# Interface edits in a minibinder against V-type ATP synthase subunit F

The target is V-type ATP synthase subunit F from a Nitrososphaerales archaeon.

Target sequence: MSIVVLGDEFFVTNFRLAGISGHVVKNEEEARDKIEDLIKEEKCKIVVISESMAIKLKKDREKWRGKVYPIFAIVPGLEGPKGERLHELYFLVSQAVGVKLKLE

Starting binder: SKKEELILFFSAIAAIAKNLAPISDNKEELEKLANESEAKAKAVKSGSVKDEIEADEKTFKEALSFLKEFI

Computed backbone of the complex, before any changes:
């Protein structure tokens, strides 16, 4: 289970149809709990989340930055408020920089 | 719809490849995959319908299979 998708049922179901493992979470608290379990298991390399979920988990992702895995892949959502696209771009850049710095 | 699904799938491949490339021994291959997947998602999103749905689904599955070799 190297790639895990986290999100609502619609988000997860679309990826499951494409053959990518997913776990339905109702909110950022459930996502946080699942991500912490994935970290403990040490089998997951990539966590795929929507842009809106990534914003909600920003502080949590900073807390986890001491680890190489899992890497967070943020998908530009077909859902979510349009006014958050600038925040989404900012978070994508911040995550990429954070991953690179930790490897050094 | 199938169009929306394809946009989501190619965006996911691009996002994964972009974040994996800096820490991989295969940076150049992953950067190429990311760029190609991003371009494909953009082409599908813009309503450019020159690509067939079935062919695009095959392209996605090949891209995913290739990406999994680096994870």
């Amino acid at each position: 289970m190297s790639i895990v998708v986290l999100g609502d049922e619609f988000f997860v179901t679309n990826f499951r149809l494409a053959g990518i493992s997913g776990h339905v979470v109702k909110n950022e608290e459930e996502a946080r709990d699942k991500i912490e379990d994935l970290i403990k298991e040490e089998k997951c390399k990539i966590v795929v989340i929507s842009e809106s979920m990534a914003i909600k988990l920003k502080k949590d992702r900073e807390k986890w930055r001491g680890k190489v895995y899992p890497i967070f892949a943020i998908v530009p959502g077909l859902e979510g408020p349009k006014g958050e696209r600038l925040h989404e771009l900012y978070f994508l850049v911040s995550q990429a920089v954070g991953v690179k710095l930790k490897l050094e | 719809s199938k169009k929306e699904e394809l946009i989501l799938f190619f965006s996911a491949i691009a996002a994964i490849a972009k974040n994996l490339a800096p820490i991989s021994d295969n940076k150049e291959e992953l950067e190429k995959l990311a760029n190609e997947s991003e371009a494909k998602a953009k082409a599908v999103k813009s309503g450019s319908v020159k690509d067939e749905i079935e062919a695009d689904e095959k392209t996605f599955k090949e891209a995913l299979s290739f990406l999994k070799e680096f994870i």

All structures and binding outcomes here are computed rather than measured.

## Glu5Gln + Asn19Glu

In the Glu5Gln + Asn19Glu mutant, predicted binding is far stronger than in the starting design, which has no reliable placement on the target. From the binder's first helix, Gln5 hydrogen-bonds to target Asn14 and Glu19 rests against target Ile71. Both edits are carried forward, their contributions unseparated.

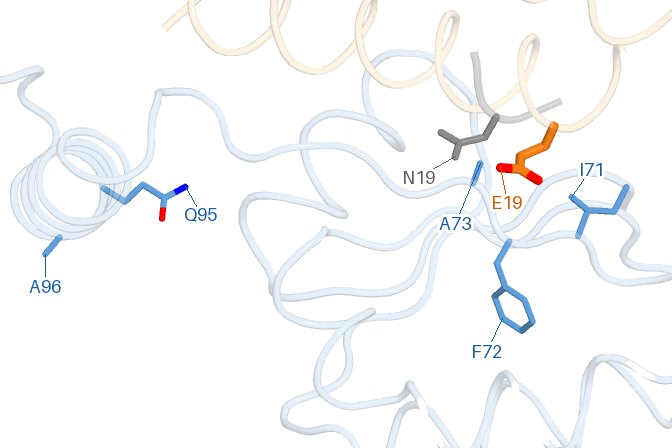
Asn19Glu, with the old side chain gray, the new one orange, and target residues including Ile71 and Ala73 blue. Here and below, any dashes link polar atoms that lie close in one sampled model; the text counts only contacts that most of the models share.

## Glu54Lys + Lys58Glu

Carrying Glu54Lys + Lys58Glu, the binder is predicted to bind about as well as the best design so far. Neither third-helix position holds a target contact before or after, which may explain why reversing their charges matters little. Neither edit is kept.

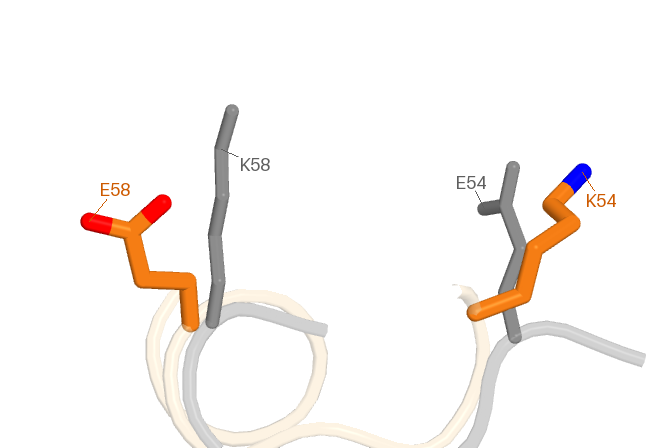
Glu54Lys + Lys58Glu, with no target residue near enough to draw.

## Gln5Leu + Ile71Gln

Predicted affinity after Gln5Leu + Ile71Gln stands far below that of the best design so far. The binder's placement becomes uncertain. Leucine cannot reproduce the side-chain hydrogen bond to target Asn14, and glutamine makes the binder's last residue polar where it lay against target Ser2, Ile3, Lys45 and Ile46. Either loss could be responsible.

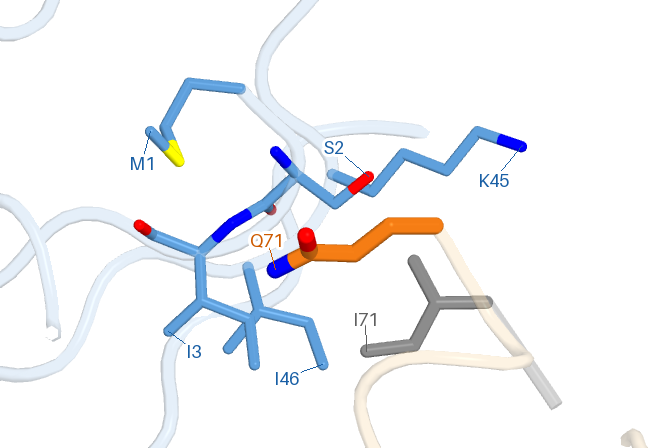
Ile71Gln laid onto the earlier pose, beside target Ser2, Ile3, Lys45 and Ile46.

## Leu20Met + Phe60Leu

In modelled binding, Leu20Met + Phe60Leu is a large step backward from the best design so far. No dependable complex remains. Binder Leu20 had met target Ile46, while Phe60, in the third helix, covered target Ala18 and Ile20, a nonpolar patch that the smaller leucine may fill poorly.

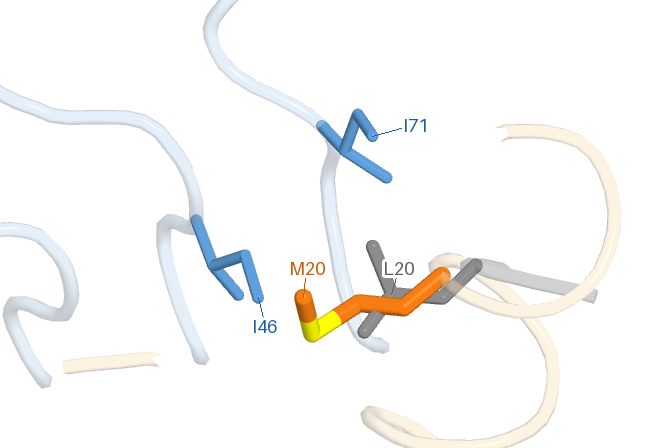
Leu20Met beside target Ile46 and Ile71.

## Leu20Met + Lys61Val

With Leu20Met + Lys61Val, computed binding is weaker than in the best design so far. Methionine still reaches target Ile46, but position 61 loses its faint touch on target Ala18, and binder Ile71 stops packing against target Lys45. Since Met20 permits a defined complex here, Phe60Leu probably contributes to the preceding collapse.

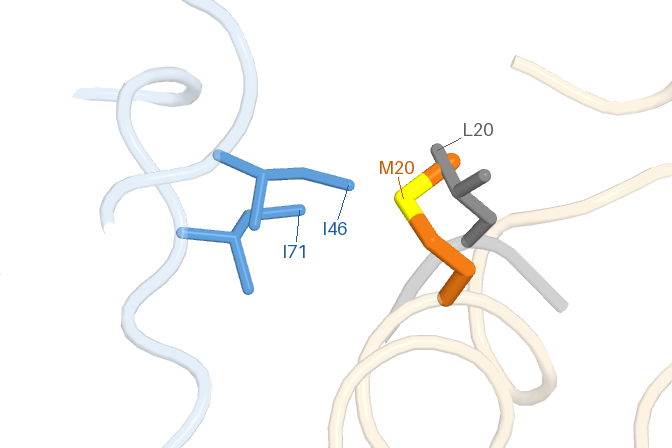
Leu20Met with target Ile46 and Ile71.

## Ser1Glu + Leu8Ala + Lys45Phe + Lys68Gln

Carrying Ser1Glu + Leu8Ala + Lys45Phe + Lys68Gln, the binder is expected to be weaker than the best design so far. Binder Leu8 had touched target Phe11, Asn14, Phe15 and Leu78; alanine retains only Leu78. Gln68 loosens the contact with target Ile3, Phe45 grazes target Tyr90, and position 1 stays unengaged. The binder also shifts, bringing its Ile23 onto target Tyr69, so the cause is hard to assign.

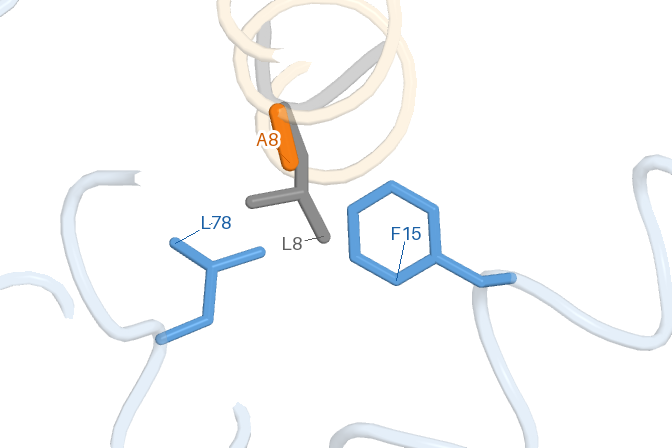
Leu8Ala near target Phe15 and Leu78, with the old binder laid onto the new pose.

## Ile7Ala + Lys68Gln

Modelled affinity after Ile7Ala + Lys68Gln falls below that of the best design so far. Shortening binder Ile7 removes its contact with target Leu78, and Gln68 again only skims target Ile3. Reduced nonpolar packing at either site is a plausible cause.

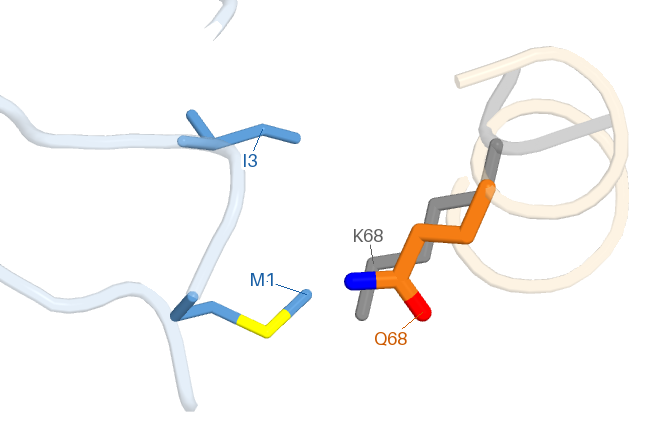
Lys68Gln beside target Met1 and Ile3.

## Ala12Asn + Ala15Ser + Lys45Glu

For predicted binding, Ala12Asn + Ala15Ser + Lys45Glu is a major setback from the best design so far. The mutant finds no convincing placement. Binder Ala12 and Ala15 had faced target Phe15 and Ala73, respectively, where burying polar groups is probably costly. Binder Lys45 had no lasting contact.

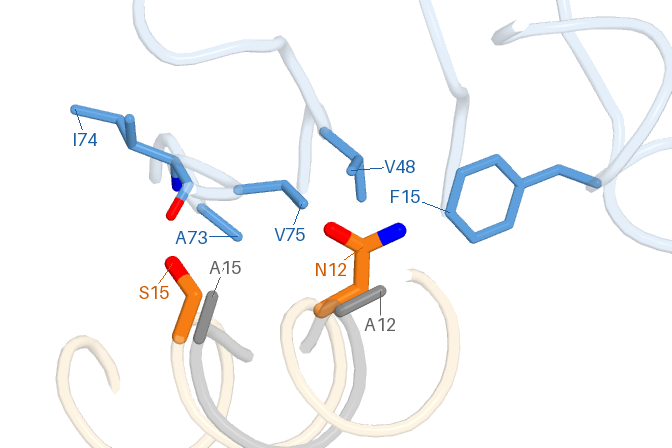
Ala12Asn + Ala15Ser laid onto the earlier pose, near target Phe15, Ala73 and Val75.

## Ser11Arg + Pro22Lys

In the Ser11Arg + Pro22Lys mutant, the modelled association is stronger than in the best design so far. Binder Ser11 only brushed target Val75, whereas the longer arginine lies against target Pro76 and hydrogen-bonds to the backbone of neighboring Gly77. Position 22 remains outside the interface, although removing proline may steady the first helix. Both edits are kept.

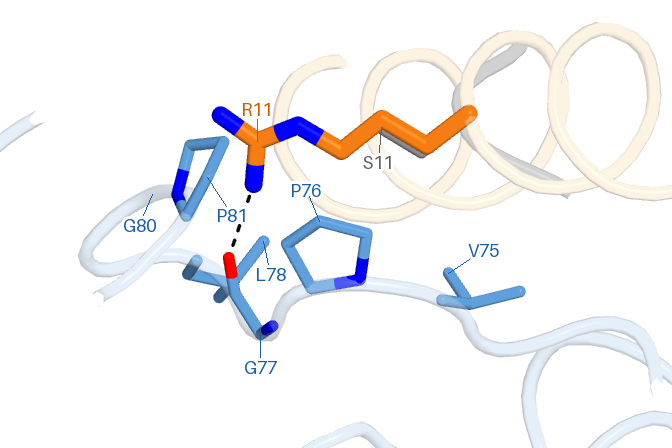
Ser11Arg beside target Val75, Pro76 and Gly77.

## Gln5Tyr + Leu8Pro + Arg11Ser + Ile16Leu

Carrying Gln5Tyr + Leu8Pro + Arg11Ser + Ile16Leu, the binder is predicted to be far weaker than the best design so far. Its position is no longer well defined. The edits replace the hydrogen-bond partners of target Asn14 and Gly77, reshape the side chain against target Ile46 and Val48, and introduce a proline that may distort the first helix.

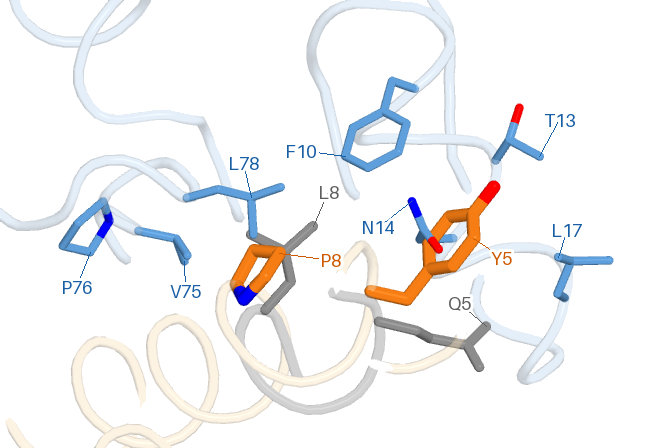
Gln5Tyr + Leu8Pro laid onto the earlier pose, near target Phe10, Asn14 and Leu78.

## Phe9Asn + Leu64Ala

Computed affinity after Phe9Asn + Leu64Ala stands above that of the best design so far. Binder Phe9 had pressed on target Asn14, Phe15 and Ala18; asparagine touches that helix only lightly, while Ala64 still meets target Ile20. Binder Gln5 loses its hydrogen bond, but Ala12 gains target Phe11 and Val75, and Ile16 gains target Ile3. Less bulk may let the helices seat better, and both edits are kept.

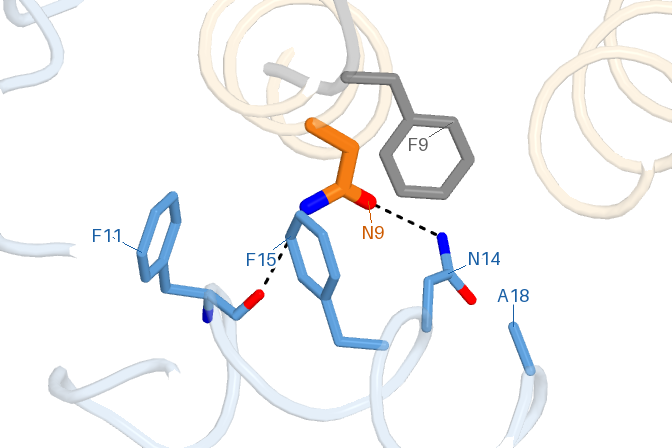
Phe9Asn beside target Phe11, Asn14, Phe15 and Ala18.

## Leu8Val + Glu19Gln + Phe60Met

In predicted binding, Leu8Val + Glu19Gln + Phe60Met is a large step down from the best design so far. No reliable complex emerges. The binder gives up its aromatic ring against target Asn14, Phe15 and Ala18, its charge beside target Ile71 and Ala73, and some reach toward target Phe11 and Leu78. These effects cannot be separated.

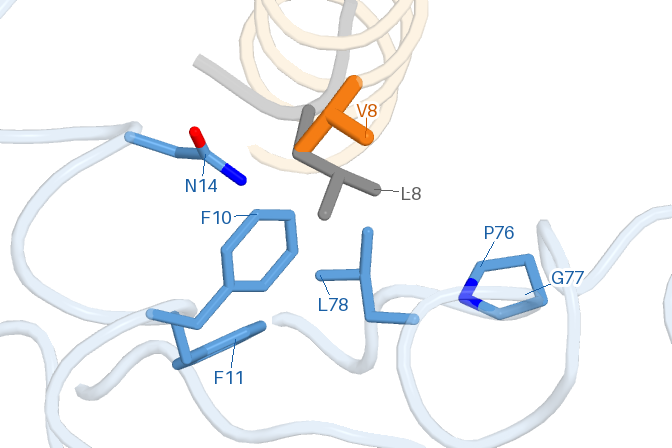
Leu8Val near target Phe11, Gly77 and Leu78.

## Glu4Asn + Lys61Leu + Phe70Ile

With Glu4Asn + Lys61Leu + Phe70Ile, predicted binding is tighter than in the best design so far. Binder positions 4 and 61 still meet target Leu78 and Ala18, respectively, and leucine may suit that alanine better than lysine does. Target Lys45 trades a marginal contact with binder position 70 for packing with binder Ile71. All three edits are retained.

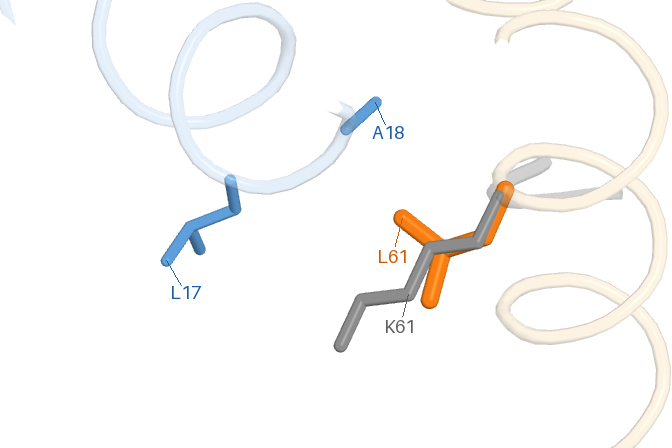
Lys61Leu beside target Leu17 and Ala18.

## Leu8Asn + Arg11Leu + Glu19Arg

Carrying Leu8Asn + Arg11Leu + Glu19Arg, the binder is expected to be much weaker than the best design so far. Arg19 preserves the packing on target Ile71 and Ala73, but Asn8 loses target Phe11 and Gly77, and Leu11 cannot hydrogen-bond to that glycine. Binder Asn4 and Ile7 also release target Leu78, suggesting a looser hold on this loop.

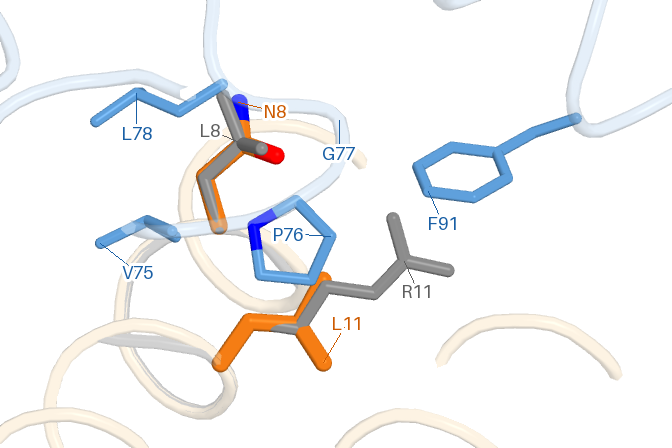
Leu8Asn + Arg11Leu near target Pro76, Gly77 and Leu78, with the old binder laid onto the new pose.

## Asn9Leu + Arg11Lys

Predicted affinity after Asn9Leu + Arg11Lys lies far below that of the best design so far. The binding geometry becomes uncertain. Leucine removes a polar group beside target Asn14, and lysine may not match arginine's hydrogen bond to target Gly77. Earlier designs dock with binder Phe9 and Ser11, however, so these contacts do not fully explain the loss.

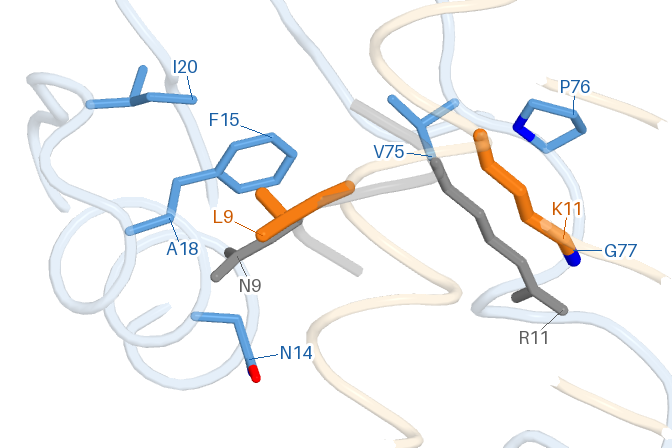
Asn9Leu + Arg11Lys near target Asn14, Pro76 and Gly77.

## Leu6Phe + Leu8Ala + Ala12Gly + Val44Leu

In computed binding, Leu6Phe + Leu8Ala + Ala12Gly + Val44Leu improves on the best design so far. Binder Ala8 keeps target Phe11 but loses Gly77 and Leu78, while binder Gly12 now only grazes target Phe11, Phe15 and Val75. Positions 6 and 44 stay out of contact, and binder Ala64 gains packing on target Ile20. The contacts do not clearly explain the gain, and Leu8Ala also occurs in an earlier losing mutant. All four edits are kept.

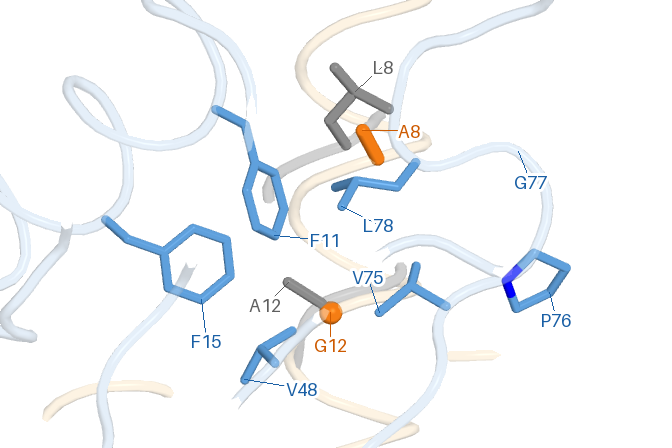
Leu8Ala + Ala12Gly near target Phe11, Phe15, Val75 and Leu78.

## Phe60Gln + Ala64Leu

In the Phe60Gln + Ala64Leu mutant, modelled binding is far weaker than in the best design so far. No trustworthy placement remains. A polar amide probably substitutes poorly for the ring against target Phe15 and Ala18, and leucine, though tolerated earlier, may now crowd target Ile20.

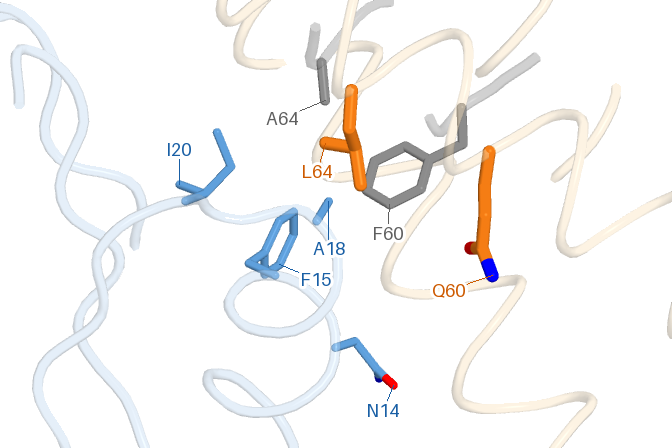
Phe60Gln + Ala64Leu beside target Asn14, Phe15, Ala18 and Ile20.

## Asn9Phe + Phe60Arg + Ala64Leu

Carrying Asn9Phe + Phe60Arg + Ala64Leu, the binder is predicted to be much weaker than the best design so far. The complex is again ill defined. Binder Phe9 and Leu64 both occur in earlier docked designs, so suspicion falls on Arg60, which would bring a charge against target Phe15 and Ala18.

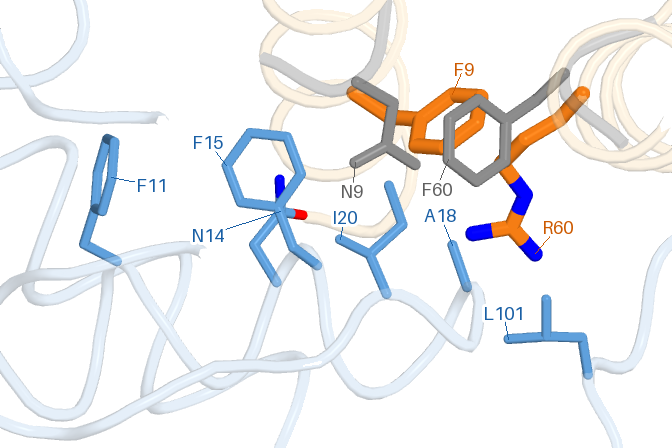
Asn9Phe + Phe60Arg near target Phe11, Asn14, Phe15 and Ala18.

## What the predictions favor

The best design overall is the Leu6Phe + Leu8Ala + Ala12Gly + Val44Leu mutant, which inherits Glu5Gln + Asn19Glu, Ser11Arg + Pro22Lys, Phe9Asn + Leu64Ala and Glu4Asn + Lys61Leu + Phe70Ile. Its interface is confidently modelled, and its predicted binding far exceeds that of the start.

Final binder: SKKNQFIANFRGIAAIAKELAKISDNKEELEKLANESEAKAKALKSGSVKDEIEADEKTFLEAASFLKEII

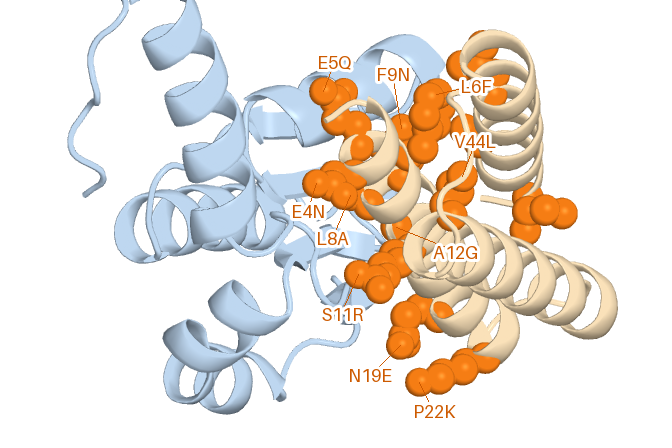
The final complex, with the target pale blue, the binder pale orange and side chains that differ from the start as orange spheres.

The predictions favor a largely nonpolar interface carried by the binder's first and third helices. In the first, Ala15 meets target Ala73, while the aliphatic Ile16, Leu20 and Ile23 cover the target's strand residues Ile3, Val48, Ile46 and Ile71. Small residues at binder positions 8 and 12 fit near target Phe11, the amides Gln5 and Asn9 accompany target Asn14, and Glu19 lies over target Ile71 and Ala73. Arginine appears favored at position 11, although its bond to target Gly77 is not among the final model's contacts.

In the third helix, the predictions favor aromatic Phe60 against target Asn14, Phe15 and Ala18, nonpolar Leu61 on target Ala18, and small Ala64 on target Ile20. Binder Lys68 hydrogen-bonds to the backbone of target Gly19, and the binder's terminal Ile71 rests on target Ser2, Ile3 and Lys45.

The predictions disfavor replacing binder Gln5, Arg11, Glu19 or Phe60, putting proline at position 8, and making positions 12 and 15 polar. Each accompanies a large predicted loss, but always alongside other edits, so these preferences remain inferences.